# A nanobody against an actinomycete oxidoreductase

An arginine projects from a helix of the target, a pyridine nucleotide-disulfide oxidoreductase from Actinomycetes, offering both a charged tip and a long hydrocarbon stem. Around it lie aspartates, a largely nonpolar strand and neighboring helices.

Target sequence: MMIDEALVRELLEAPRDDTALILLEGRAQVVERAALDSDRYRGAAVVLSRGDLVDRLGTPTPSPEDLTRLAATLRDTVAKLGA

Starting nanobody (VHH): QVQLVESGGGLVQAGGSLRLSCAASGRIPYYYALGWYRQAPGKQRELVAAITNGGATIYGDFVKGRFTISRGNAKNTVYLQMNSLSVEDTAVYYCAAVKVIDILLGDGATSPSTYWGQGTQVTVSS

Co-folded model of the target and the binder:
Amino acid sequence: MMIDEALVRELLEAPRDDTALILLEGRAQVVERAALDSDRYRGAAVVLSRGDLVDRLGTPTPSPEDLTRLAATLRDTVAKLGA
Amino acid sequence: QVQLVESGGGLVQAGGSLRLSCAASGRIPYYYALGWYRQAPGKQRELVAAITNGGATIYGDFVKGRFTISRGNAKNTVYLQMNSLSVEDTAVYYCAAVKVIDILLGDGATSPSTYWGQGTQVTVSS
């Protein structure tokens, strides 16, 4: 599963700032920080935390246009991540 | 406070190999990667290699399989094995702690969030 607008919105709507957007086995997902310590997520690339995303955007509620643009940029960029 | 200390630089003949080490201390957020950037005279700093907290790797396009980044077992230590060196690899190599997202967007070298070591000179002679 690739990064789309729905996934980025899921990250922004998470209750904790340390919730992470990760890549694992060619899939992007939103995962709580505590879960990342488990063996299930060994090898994951943590791309972004919710807190860092909010800081980068300057708001927890970006416009739909900004959200769409961000999701597209992330999708294109993370395809280049090697394992 | 994050501190990064490089070692392993020096003079090497073209075709040769060097191994750089970087010891990181302090609290590095989990969405950061550790790695190296380099800067040759008159050029901008460019990504060489980075490794994420989970072990994923990112390489600069110029590396073309010649360099390998790895992480030490017990500590925030990373290694850069550099093989098949050429004169064009001559630069100051800086250990860095950098947000993964900044690497992916191409902003890692200019981001105010990036932590830098003091740099180690690598000189490749012909």
């Amino acid at each position: 599963m690739m990064i789309d607008e729905a996934l980025v919105r899921e990250l922004l709507e998470a209750p904790r700032d340390d919730t992470a957007l990760i890549l694992l086995e060619g899939r992007a997902q939103v995962v709580e920080r505590a879960a990342l310590d488990s063996d299930r997520y060994r090898g994951a690339a943590v791309v972004l935390s919710r807190g860092d995303l909010v800081d980068r955007l300057g708001t927890p509620t970006p416009s739909p246009e900004d959200l769409t643009r961000l999701a597209a940029t992330l999708r294109d960029t993370v395809a280049k991540l090697g394992a | 406070q994050v501190q990064l200390v490089e070692s392993g630089g020096g003079l090497v003949q073209a075709g040769g190999s060097l191994r750089l080490s970087c010891a990181a201390s302090g609290r590095i957020p989990y969405y950061y990667a550790l790695g190296w950037y380099r800067q040759a005279p008159g050029k901008q700093r460019e990504l060489v290699a980075a490794i994420t907290n989970g072990g994923a790797t990112i390489y600069g396009d110029f590396v073309k399989g010649r360099f390998t980044i790895s992480r030490g077992n017990a500590k925030n230590t990373v290694y850069l094995q550099m093989n098949s060196l050429s004169v064009e690899d001559t630069a100051v190599y800086y250990c860095a702690a950098v947000k993964v997202i900044d690497i992916l967007l191409g902003d890692g070298a200019t981001s105010p969030s990036t932590y830098w070591g003091q740099g180690t000179q690598v000189t490749v002679s012909s």

Residues are numbered sequentially along each chain, without an antibody numbering scheme. The arginine is target Arg56, and the nanobody's CDR3 loop lies against it and the strand, with CDR1 and CDR2 also touching the site. All structures and outcomes here come from computer modelling, and none has been measured.

## 1. Y30F and D102N

Binder Tyr30, in CDR1, rests against target Asp18, Ala20, Arg33, Leu36 and Val46 and hydrogen-bonds to the Asp18 backbone. Binder Asp102, in CDR3, forms a salt bridge with target Arg56.

The double mutant ranks higher and becomes the baseline. Phe30 keeps the packing without the hydrogen bond, and Asn102 hydrogen-bonds to Arg56. Binder Leu105 now meets that arginine, binder Lys99 no longer sits near its like charge, and CDR2 gains contacts with target Lys80 and Leu81. This comparison cannot divide the credit between the substitutions.

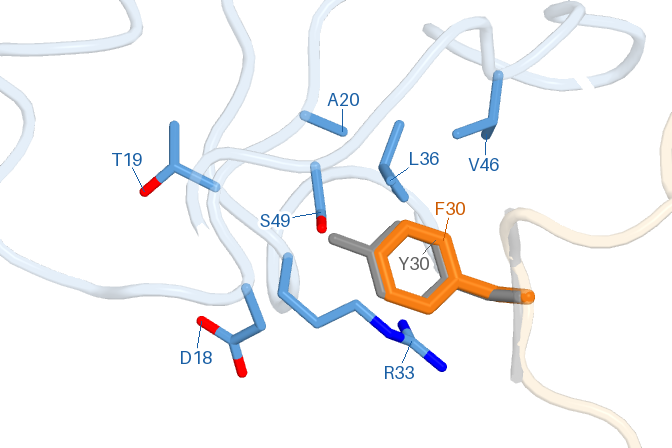
Y30F, with the old side chain in gray, the new one in orange and target residues, including Asp18, Arg33 and Leu36, in blue. In every panel, a dashed line is a polar contact in that particular model; the text follows the consensus of the predictions, so the two can differ.

## 2. L105Y

Binder Leu105, in CDR3, lies against target Arg56 and Thr73. Tyrosine here is strongly disfavored by the calculation. It touches target Thr73 and Thr77 but leaves Arg56, suggesting that the larger ring cannot occupy the leucine's place beside the arginine.

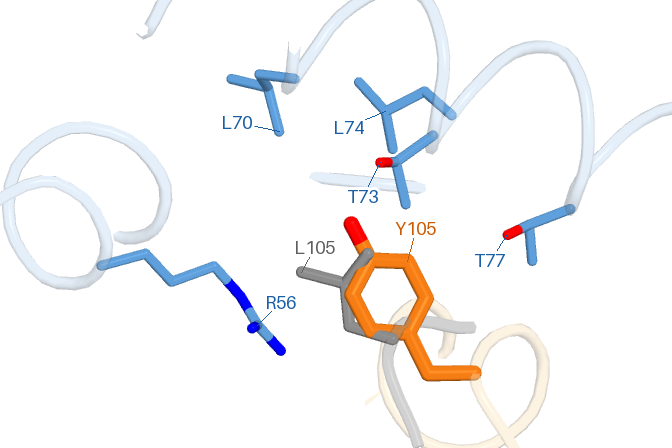
L105Y beside target Arg56, Thr73 and Thr77.

## 3. K99R and I101M

In CDR3, Lys99 packs and forms a salt bridge with target Asp52. Binder Ile101 hydrogen-bonds backbone to backbone with target Val47 and touches Leu48, Asp52 and Leu74.

The pair is predicted to be tolerated, with no clear gain, and is not carried forward. Arg99 bridges to target Asp52 and Asp55, while Met101 trades Leu74 for Arg56. The substitutions may each be neutral, or their effects may cancel.

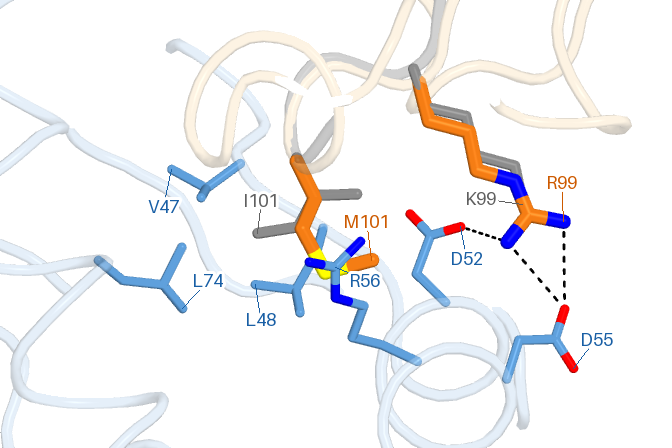
K99R and I101M with target Val47, Leu48, Asp52, Asp55 and Arg56.

## 4. I101L

Binder Ile101, nestled among target Leu48, Asp52 and Leu74, now changes alone to its isomer. The mutant is predicted to bind more tightly and becomes the baseline.

Leu101 keeps the backbone bond to Val47 and contacts Leu48, Asp52 and Arg56, while binder Leu105 reaches target Leu70. Methionine has the same partners, so the advantage may lie in how closely leucine's branched shape fits.

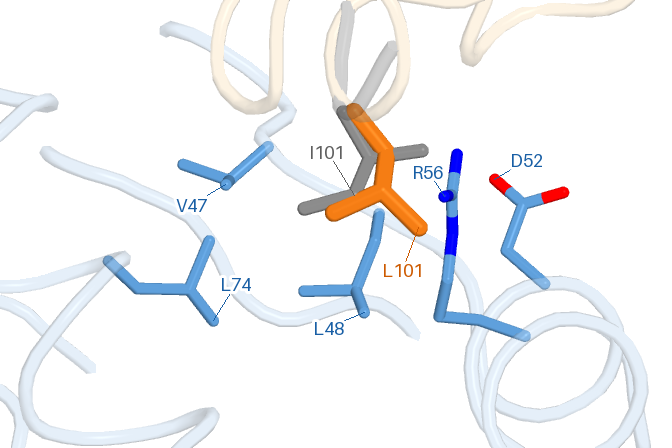
I101L among target Val47, Leu48, Asp52, Arg56 and Leu74.

## 5. N102D

Binder Asn102 hydrogen-bonds to target Arg56, and this substitution restores the original aspartate. The mutant ranks far lower, so asparagine stays.

The salt bridge returns, but binder Leu101 parts from target Asp52 and binder Leu105 from Arg56. A backbone bond between binder Thr57 and target Gly82 also disappears, although CDR1 and CDR2 gain other contacts. The charged pair seems to come at the expense of the surrounding fit, which suggests that D102N contributes to the first mutant's gain.

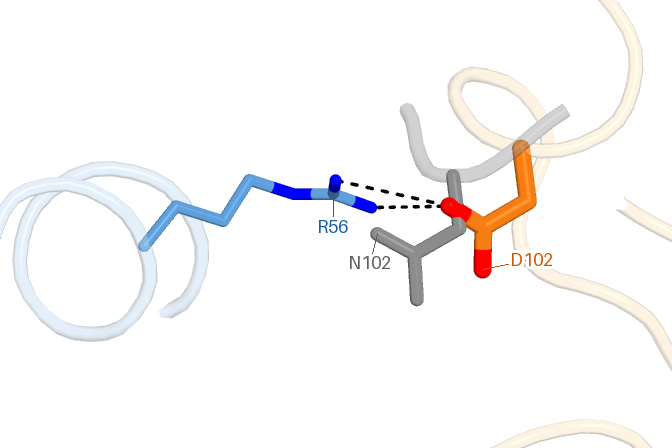
N102D next to target Arg56.

## 6. L101A

Alanine shortens binder Leu101, whose side chain meets target Leu48, Asp52 and Arg56. This mutant is expected to be a weaker binder and is set aside. The backbone bond to target Val47 survives, but the side-chain packing vanishes, which probably explains the decline.

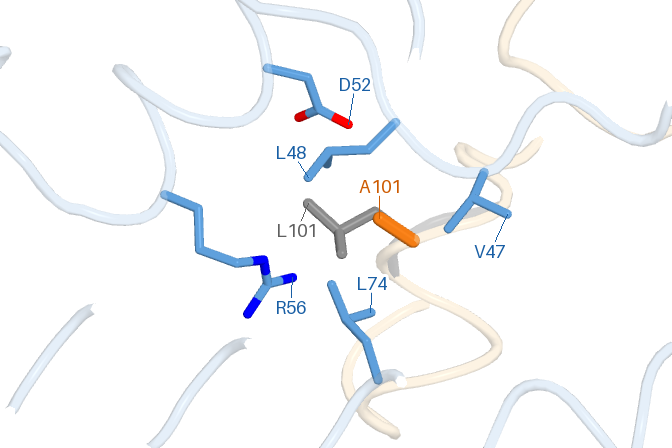
L101A with target Val47, Leu48, Asp52 and Arg56.

## 7. V100W

Binder Val100, in CDR3, sits against Val47 of the target strand. Tryptophan is predicted to be severely damaging, and the baseline stands. The model cannot place this mutant reliably, so its contacts are unknown. A plausible inference is that the indole is too bulky for a spot where the chains run close together.

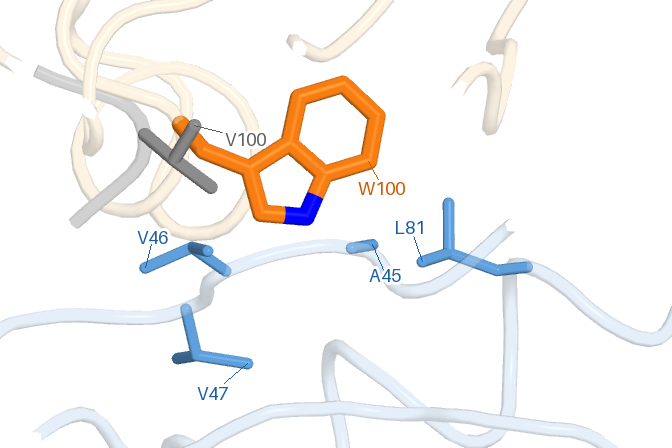
V100W near target Ala45, Val46, Val47 and Leu81.

## 8. D107E

In the baseline, CDR3 residue Asp107 forms a salt bridge with target Arg56. Glutamate keeps the charge and adds a methylene. The calculation heavily disfavors it.

The bridge persists, yet binder Leu101 loses target Asp52, and binder Leu105 loses target Arg56 and Leu70. Accommodating the longer side chain probably displaces the loop, and new CDR1 and CDR2 contacts do not appear to compensate.

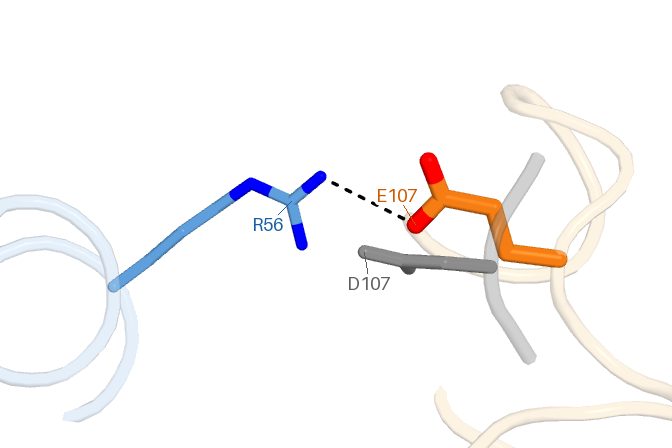
D107E beside target Arg56.

## 9. L101N

A polar amide of similar size replaces binder Leu101 against target Leu48, Asp52 and Arg56. Much weaker binding is predicted, and leucine is retained.

Asn101 keeps the backbone bond and the Leu48 contact, and it hydrogen-bonds to Asp52 and Arg56, while binder Asn102 loses its own bond to Arg56. The new bonds probably fail to repay the lost packing and the cost of stripping water from the amide.

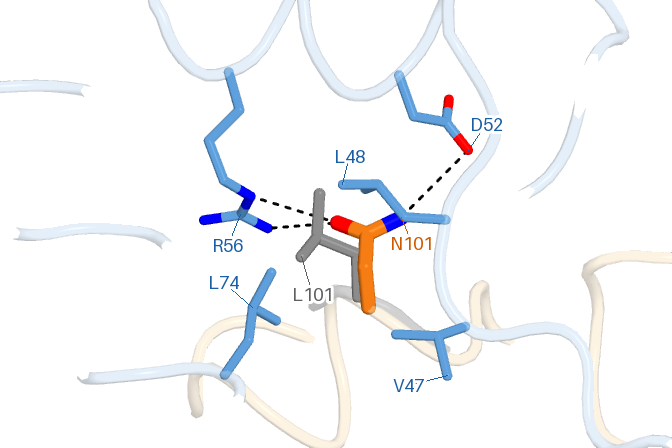
L101N with target Leu48, Asp52 and Arg56.

## 10. V100W and L105I

Binder Val100 touches target Val47, and binder Leu105 touches target Arg56, Leu70 and Thr73. The double mutant ranks far below the baseline, and no trustworthy arrangement of the complex emerges. V100W alone behaves the same way and is enough to explain this, so little can be inferred about L105I.

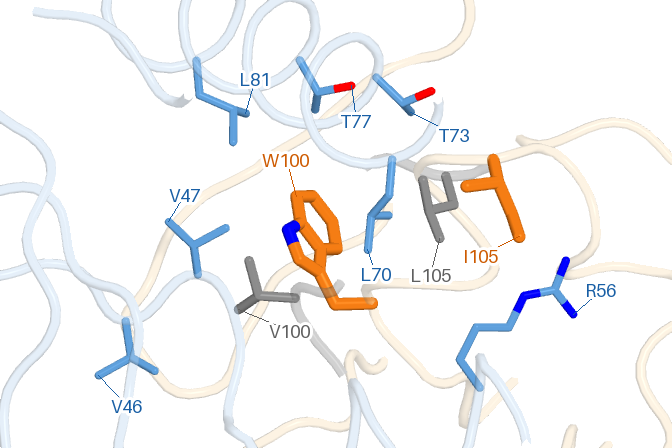
V100W and L105I with target Val47, Arg56, Leu70 and Thr73.

## 11. T57D

Binder Thr57, in CDR2, shares a backbone hydrogen bond with target Gly82. Aspartate ranks about level with threonine and is not adopted. The bond is unchanged, as might be expected of a contact that does not involve the side chain.

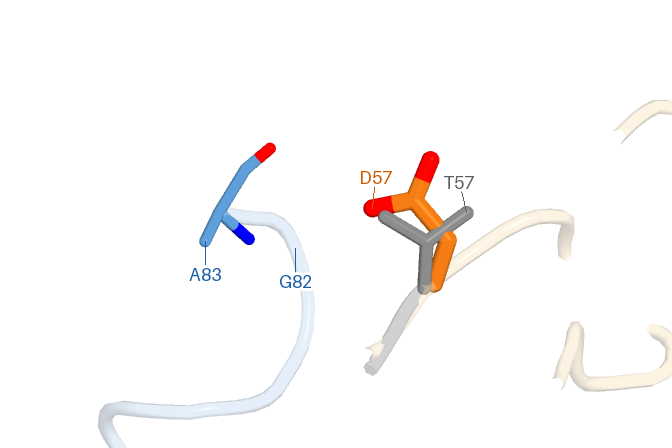
T57D beside target Gly82 and Ala83.

## 12. L101Q

Glutamine brings a longer amide to the place where binder Leu101 meets target Leu48, Asp52 and Arg56. The substitution is predicted to be highly damaging.

Gln101 preserves all of leucine's contacts and adds hydrogen bonds to Asp52 and Arg56, so the contacts alone do not explain the loss. Since both amides fare worse than alanine, burying a polar group here may cost more than leaving a gap.

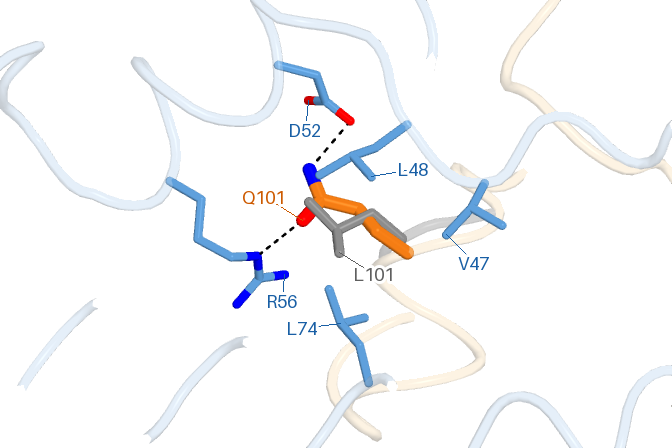
L101Q among target Val47, Leu48, Asp52 and Arg56.

## 13. D107P

Proline replaces binder Asp107, a salt-bridge partner of target Arg56. The mutant is expected to be a far weaker binder, and aspartate stays.

Pro107 makes no lasting contact with the target. Binder Leu101, Leu105 and Thr57 lose target Asp52, Arg56 and Gly82 respectively, despite gains elsewhere in CDR1 and CDR2. Both the missing charge and proline's constraint on the backbone could contribute.

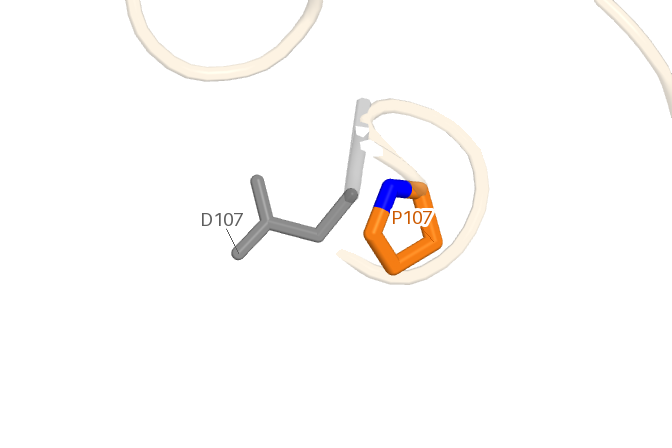
D107P, with the old binder laid onto the new pose and no target residue close enough to draw.

## 14. F30Q and T57D

Binder Phe30 lies against target Asp18, Ala20, Arg33, Leu36 and Val46, while binder Thr57 bonds to the backbone of target Gly82. The combination is strongly disfavored by the calculation and is dropped.

Asp57 keeps the backbone bond, but Gln30 only grazes Arg33. Because T57D alone is tolerated, loss of the aromatic packing is the likely cause.

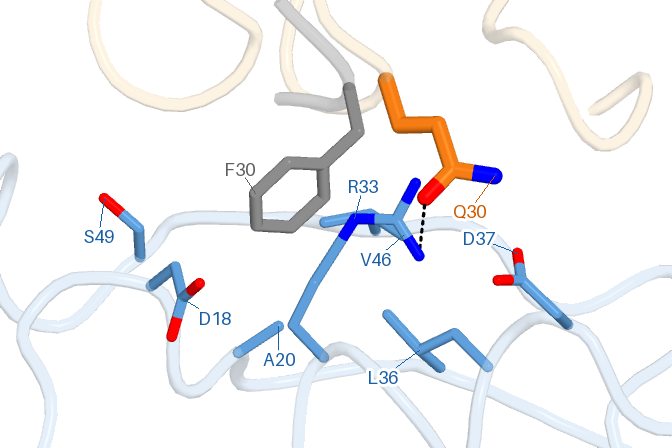
F30Q with target Asp18, Ala20, Arg33, Leu36 and Val46.

## 15. Y31N

Binder Tyr31, in CDR1, leans on target Ser49 and Asp52. Asparagine is predicted to be advantageous and joins the baseline.

Asn31 replaces that packing with a hydrogen bond to Asp52, while neighboring Phe30 gives up target Ala20. A small hydrogen-bond donor probably suits this polar patch better than a large ring does.

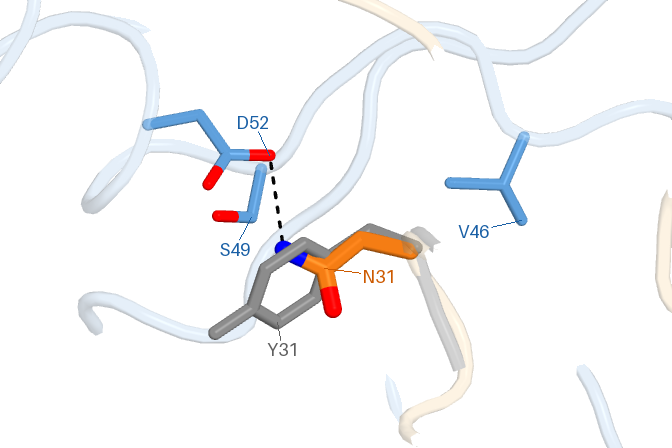
Y31N near target Val46, Ser49 and Asp52.

## 16. L105I

In the updated baseline, binder Leu105 touches only target Arg56. Isoleucine is predicted to be tolerated without benefit, so leucine remains. Ile105 makes the same contact, suggesting that either aliphatic isomer can lie along the arginine.

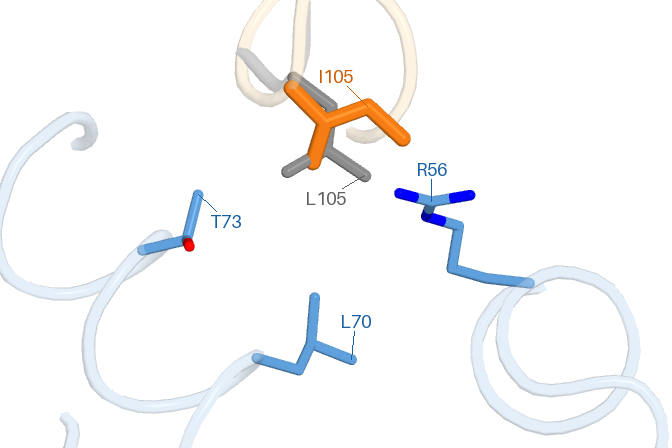
L105I with target Arg56, Leu70 and Thr73.

## The resulting design and the target's preferences

The best design carries Y30F, Y31N, I101L and D102N. It ranks far above the starting nanobody, and its interface is modelled with confidence.

Final sequence: QVQLVESGGGLVQAGGSLRLSCAASGRIPFNYALGWYRQAPGKQRELVAAITNGGATIYGDFVKGRFTISRGNAKNTVYLQMNSLSVEDTAVYYCAAVKVLNILLGDGATSPSTYWGQGTQVTVSS

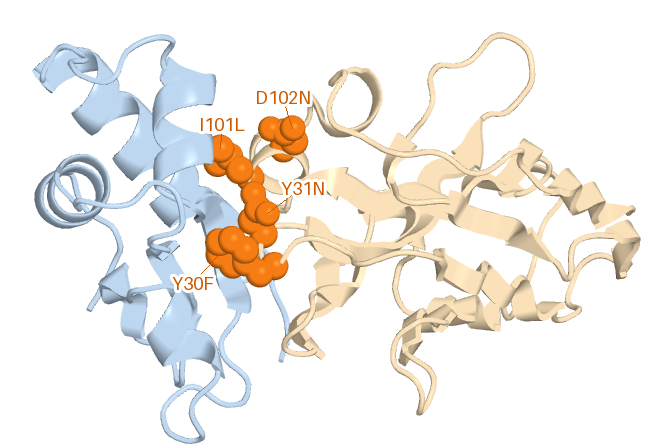
The whole final complex, with the target in pale blue, the binder in pale orange and side chains that differ from the start as orange spheres.

The predictions favor a CDR3 that pairs with the target strand at Val47 and surrounds target Arg56. On the binder, that means leucine at 101, neutral asparagine at 102, leucine or isoleucine at 105 and aspartate at 107. Compact Val100 lies on target Val47 and Leu81. Binder Lys99 pairs with target Asp52, and binder Leu104 covers target Thr77, Val78 and Leu81, though neither position is tested alone.

In CDR1, the calculation prefers an aromatic ring at 30, against target Leu36 and Val46, and a small hydrogen-bond donor at 31, facing target Asp52. CDR2 position 57 bonds through its backbone and accepts threonine or aspartate.

The predictions argue against large aromatics at binder positions 100 and 105, alanine or amides at 101, glutamine at 30, aspartate at 102, and glutamate or proline at 107. Around target Arg56, they favor preserving close nonpolar packing over adding hydrogen bonds or salt bridges.